# Shaping a minibinder against a RelE/ParE family toxin

The target is an alphaproteobacterial RelE/ParE family toxin from a type II toxin-antitoxin system. The site is mostly helical, with an adjoining strand and loop, and mixes hydrophobic and charged side chains.

Target sequence: MTRALKFRPAARRNVKRLAVFLGEAPESIADALIRKLENETDRLRRTPFIGRPLRDTPLREWITRYGRSAYVIRYTVSDKAVTIVRLWHGKENRPR

Starting binder, 83 residues: NEEDKKIIRVLLELLDEIVNDDDDDDVVVLSPEQKEKILDLLEYFRRKGASRKLKFIFFLVLKLIDDDFVDEYVIVFRMFFSQ

Here is the predicted structure of the unmutated complex.
Amino acid sequence: MTRALKFRPAARRNVKRLAVFLGEAPESIADALIRKLENETDRLRRTPFIGRPLRDTPLREWITRYGRSAYVIRYTVSDKAVTIVRLWHGKENRPR
Amino acid sequence: NEEDKKIIRVLLELLDEIVNDDDDDDVVVLSPEQKEKILDLLEYFRRKGASRKLKFIFFLVLKLIDDDFVDEYVIVFRMFFSQ
């Protein structure tokens, strides 16, 4: 019953930026963010409707906090998958 | 760890080769050389283990690639992430 985790091609630049940040960050900072993201994406795979629905779209947003920062996960839900459309640090410009 | 740093550089270079800043809709198609590099890294991690950071970056790279290639190796990927 757990949905697969997928990434939309549009999310590739977000994922690349995340990977670059993780590669450059101190190990403890990277580990904390990775643990948080793994936990939160697992949570979304199990309970995908907890994210806030975005008006007039099939999109939902889930904000995952760690320390004084946040990552925003914008995604869609199908019967078989949770698909990440965007993933960004809370201090980045909000996509529209 | 110097070995982890070298591997991270390889992963980031591969990611830069496969991510197109100007084209959001293309399926990523790997060259035979890129596929071989990924398989070599997977075997290295299987033998030597890898840090959490390294495993997660590798997972991100694999998730950006054509799902058919990733599906062939799904069992091995699960060994890196779950549990």

The structures and outcomes here are a model's predictions, and none has been measured.

The binder's helix 3 lies against target V15, L18, L22, I34 and L37, while helix 1 and the following loop meet target R12, R13, K16, A19 and V20. Each round mutates the incumbent, the best binder so far.

## Helix 3 and its neighbors

Round 1. Binder V27 grazes target R12, and F56 packs against target L22, I34, L37 and E38. What would you expect from V27I+F56K?

Prediction: Much weaker binding. The pose shifts, with I27 meeting target K6 and K56 pairing with target D31. A salt bridge is probably a poor trade for an aromatic ring on a hydrophobic patch, though V27I may contribute.

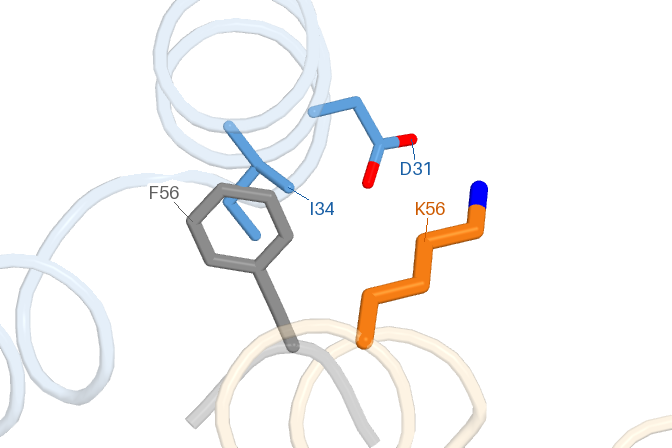
F56K beside target D31 and I34, with the old binder overlaid on the new pose, the old side chain gray, the new orange and target residues blue. The close-ups each come from a single predicted structure, whose polar contacts are dashed; the text goes by what most predictions agree on, which may be fewer bonds.

Round 2. Binder D67 and V76, in helix 4, make no steady target contact. Would D67Q+V76E bind better or worse than the incumbent?

Prediction: Better, and both mutations carry forward. Neither new residue contacts the target steadily, so the interface does not explain the gain.

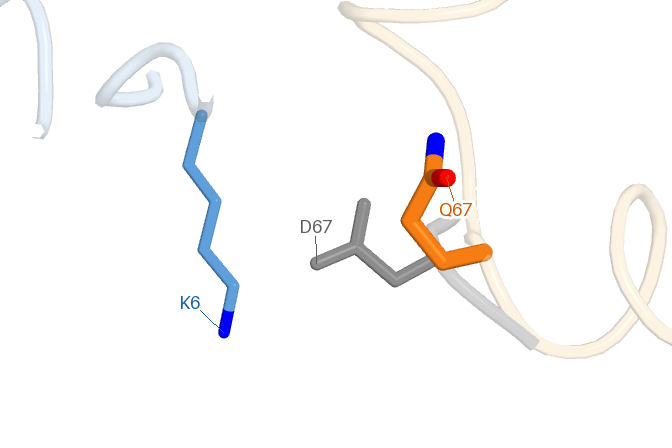
D67Q with target K6.

Round 3. Binder D16 forms a salt bridge with target K16. Binder K63 packs on target F7 and hydrogen-bonds to the backbone of target L5. Is D16T+K63D a stronger binder?

Prediction: No, far weaker, and the model finds no reliable pose. Threonine cannot form the salt bridge, and aspartate cannot donate lysine's hydrogen bond; either loss could matter.

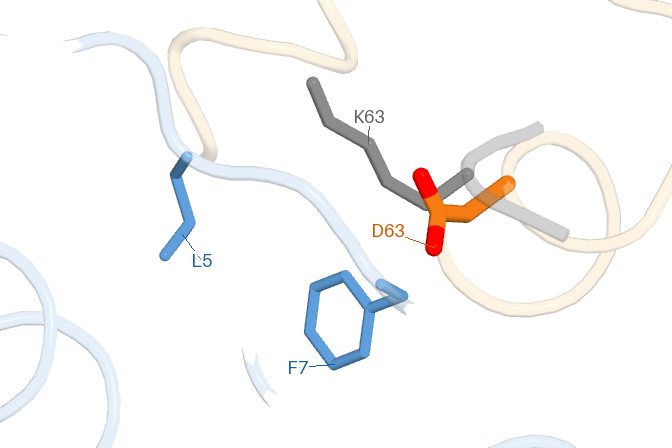
K63D with target L5 and F7.

Round 4. Binder K53 hydrogen-bonds to the target backbone at L22 and A25, packs against L22, E27 and A30, and forms a salt bridge with E27. Does K53R bind more tightly?

Prediction: Yes, and it joins the incumbent. R53 gives up the salt bridge and L22 packing but keeps the backbone bonds and reaches target I34. Arginine's longer reach and broad hydrogen-bonding tip likely suit this loop edge.

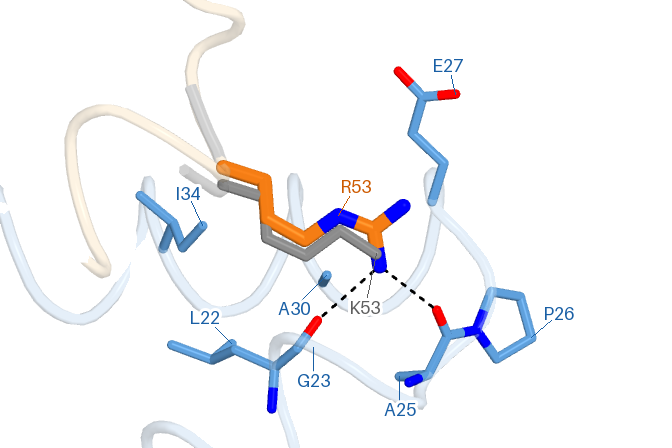
K53R with target L22, G23, A25, P26, E27, A30 and I34.

Round 5. Binder I57 rests on target L22, and K63 holds target L5 and F7. What is the expected affinity change for I57F+K63F?

Prediction: A large decrease. F57 adds target A19 and G23, and F63 packs on L5 and F7 without the hydrogen bond. Binder I8 loses target G23 and R53 loses target E27, suggesting that the extra bulk disturbs neighboring contacts.

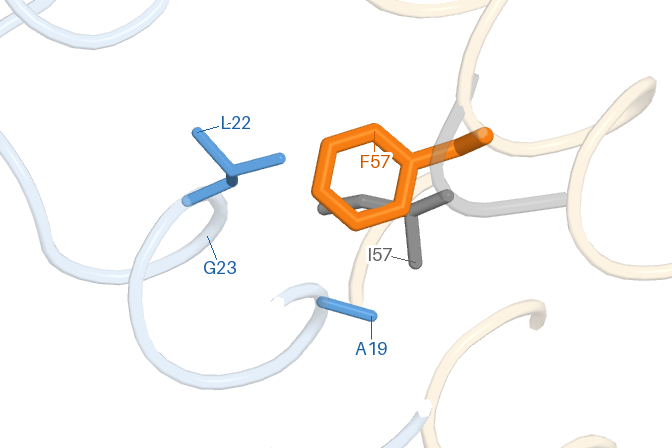
I57F with target A19, L22 and G23.

## The loop and the flanking helices

Round 6. Binder L12 packs against target A19 and V20, while F59 brushes target L5. What should L12M+F59T do?

Prediction: Weaken binding. M12 keeps the same partners, T59 makes no steady contact, and binder K63 loses its backbone bond. F59 may help position that edge, but the methionine could also be responsible.

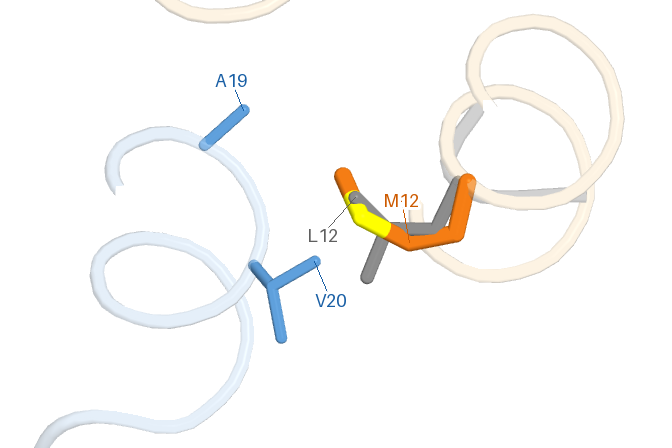
L12M with target A19 and V20.

Round 7. In the incumbent, loop residue D24 has no steady target contact. Would D24G bind better or worse?

Prediction: About the same, so D24 stays. Glycine only skims target P9 and R12, and this side chain appears dispensable.

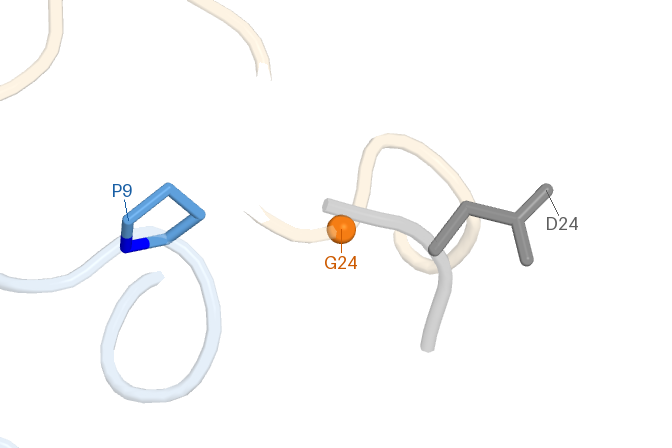
D24G with target P9.

Round 8. Binder F59 lightly touches target L5, whose backbone K63 bonds to while packing on F7. Is F59I+K63I a stronger binder?

Prediction: No, weaker. I59 has no steady contact, and I63 keeps only target F7. The lost hydrogen bond is a plausible cause, although this pair cannot isolate it.

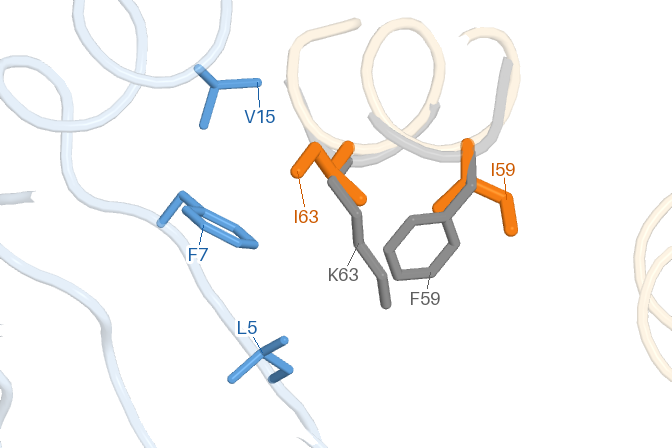
K63I and F59I with target L5, F7 and V15.

Round 9. Binder D23 grazes target R13. R53 bonds to the target backbone at L22 and A25 and packs against E27, A30 and I34. Does D23G+R53W bind more tightly?

Prediction: No, binding is much weaker. Binder G23 brushes target P9 and R12, while W53 bonds to the target's A19 backbone and packs on its L22 and G23. Binder I8 and L12 lose their packing, so tryptophan may be crowding out helix 1, though the glycine's role is unresolved.

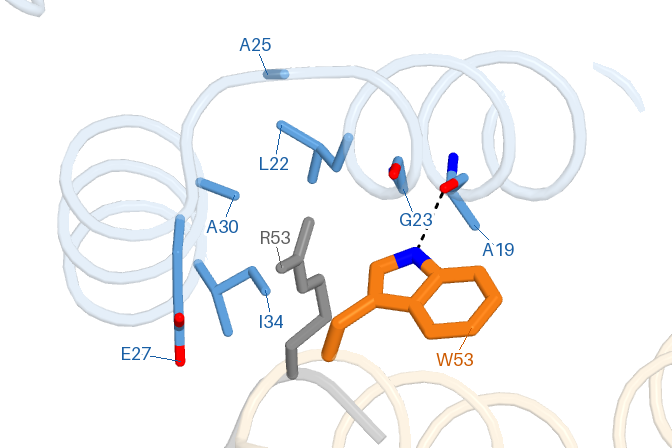
R53W with target A19, L22, G23, A25, E27, A30 and I34.

Round 10. Binder N20, in the loop, has no regular partner on the target. How should N20D change affinity?

Prediction: Hardly at all, and the incumbent stands. D20 only grazes target R13, probably too loosely for the opposite charges to help.

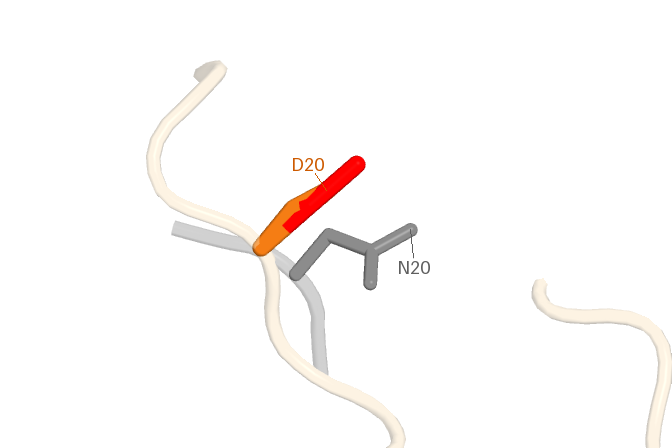
N20D, with no target residue close enough to draw.

Round 11. Binder R52 pairs with target E38 and packs against I34 and the like-charged R35. Binder L60 sits on target V15, L18 and A19. What would you expect from R52D+L60W?

Prediction: Far weaker binding, with no dependable pose. Aspartate could repel target E38, and tryptophan may be too large for leucine's place. The two effects cannot be separated.

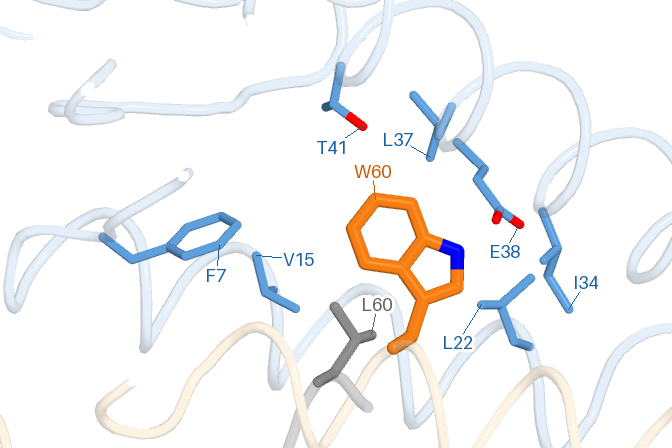
L60W with target F7, V15, L22, I34, L37, E38 and T41.

Round 12. Binder D25 skims target P9 and A10, while F80 in helix 4 makes no steady contact. Would D25K+F80I bind better or worse?

Prediction: Better, and both mutations are kept. K25 makes a backbone hydrogen bond to target R12, I80 stays out of steady contact, and binder L15 loosens from target K16. The loop may sit better, but neither mutation can take sole credit.

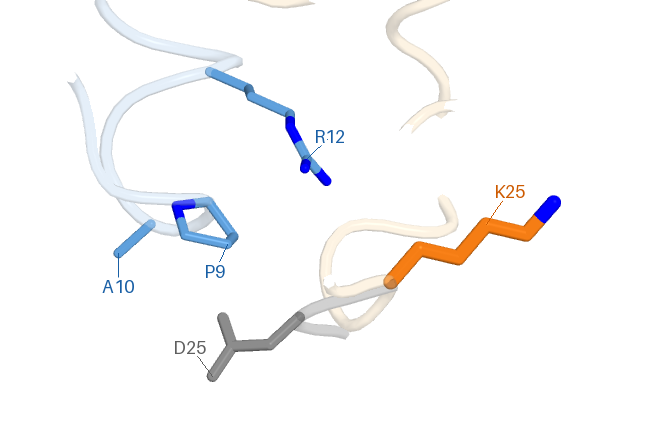
D25K with target P9, A10 and R12.

## Around target K16, F7 and R12

Round 13. Binder L15 now brushes target K16 and A19. V19 packs against target R12, R13 and K16, with a backbone hydrogen bond to K16. Is L15V+V19A a stronger binder?

Prediction: No, weaker. Binder V15 packs on target K16 and A19, but the alanine at 19 loses target R13 and the hydrogen bond. It may be too small to cover these long side chains, though L15V could share the blame.

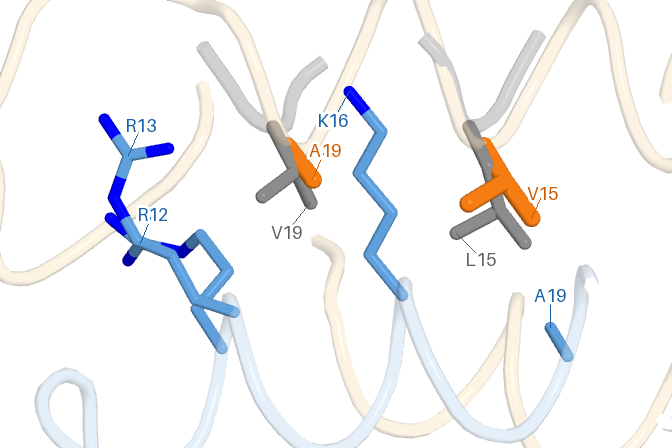
V19A and L15V with target R12, R13, K16 and A19.

Round 14. Binder K63 still bonds to target L5 and packs on F7. Does K63I alone bind more tightly?

Prediction: No, binding is weaker. Isoleucine keeps F7 but loses the backbone bond. None of the replacements tried here can donate that bond, and all appear in variants predicted to be weaker, suggesting that lysine's amino group matters.

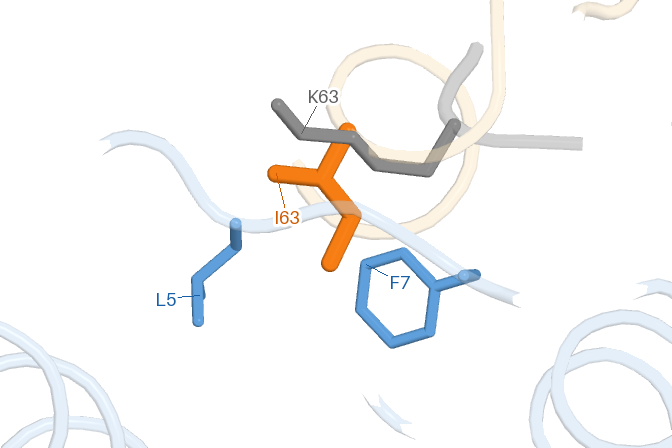
K63I with target L5 and F7.

Round 15. Binder D16 packs against target K16 and pairs with its charge. What affinity change is expected for D16V?

Prediction: A decrease. Valine only grazes K16, and binder V19 loses target R13. Binder D21 picks up a salt bridge to K16, apparently without making up for the original.

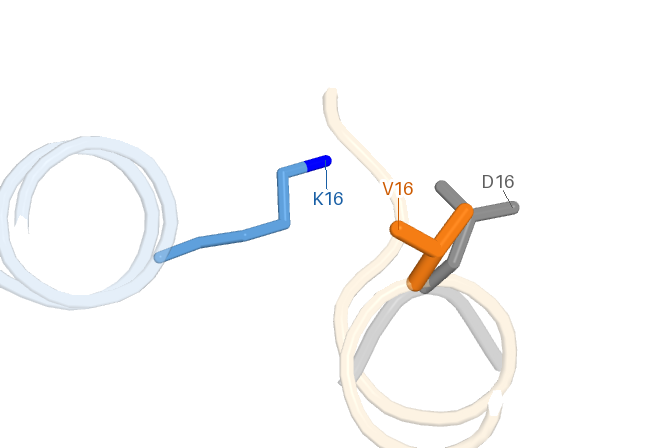
D16V with target K16.

Round 16. Binder D16 retains that salt bridge in the incumbent, and D22 has no steady contact. What should D16V+D22N do?

Prediction: Weaken binding greatly. V16 packs on target K16 and N22 makes a backbone bond to target R12, but binder R53 loses target E27 and A30, and L60 loses target L18. The drop exceeds that of D16V alone, so D22N seems to add harm, perhaps by reshaping the loop.

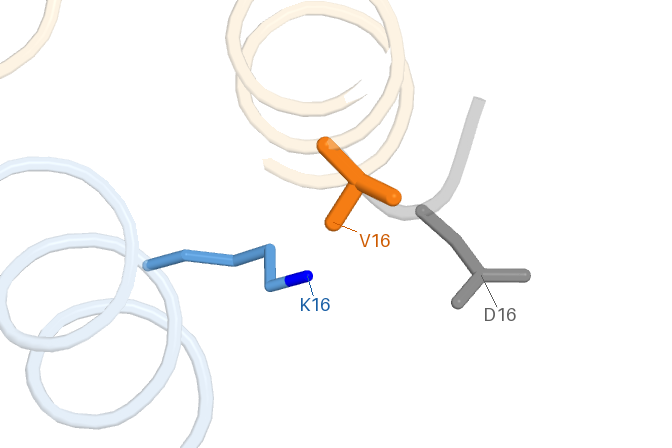
D16V with target K16.

Round 17. Binder D26 makes a backbone hydrogen bond to target R12. Would D26E bind better or worse?

Prediction: About the same, so D26 stays. Glutamate keeps the bond and adds a salt bridge to target R8, which may be too exposed to water to contribute much.

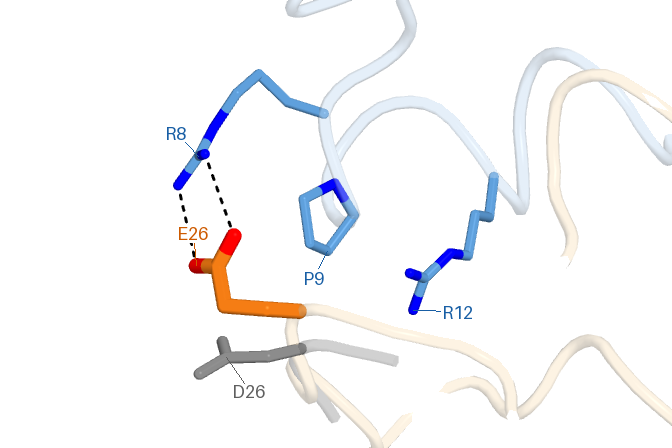
D26E with target R8, P9 and R12.

## The interface as a whole

The best design comes from round 12 and carries D25K+K53R+D67Q+V76E+F80I. It has a confidently modelled interface and is predicted to bind far better than the start.

Final binder: NEEDKKIIRVLLELLDEIVNDDDDKDVVVLSPEQKEKILDLLEYFRRKGASRRLKFIFFLVLKLIDQDFVDEYVIEFRMIFSQ

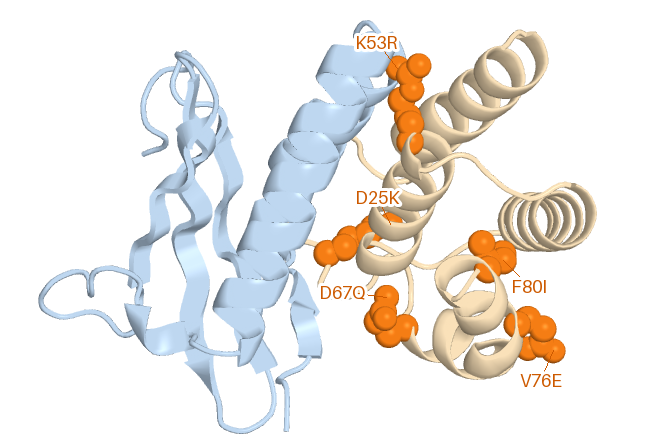
The final complex, with the target pale blue, the binder pale orange and side chains that differ from the start as orange spheres.

The predictions favor a hydrophobic center on helix 3: binder F56 over target L22, I34 and L37, with medium-sized aliphatic residues at 57, 60 and 64. Long, positive side chains border it, with binder R52 pairing with target E38, R53 bonding to the target backbone at L22 and A25, and K63 to that at L5.

On helix 1 and the loop, they favor keeping I8, L12 and V19 for packing, an acid at 16 facing target K16, and backbone bonds from positions 25 and 26 to target R12. Positions 20, 24 and 26 tolerate the substitutions tried.

The models argue against nonpolar residues at 16 or 63 and, less firmly because those mutations come in pairs, against a charge at 56, an acid at 52, shrinking 19, or large aromatics at 53, 57 and 60.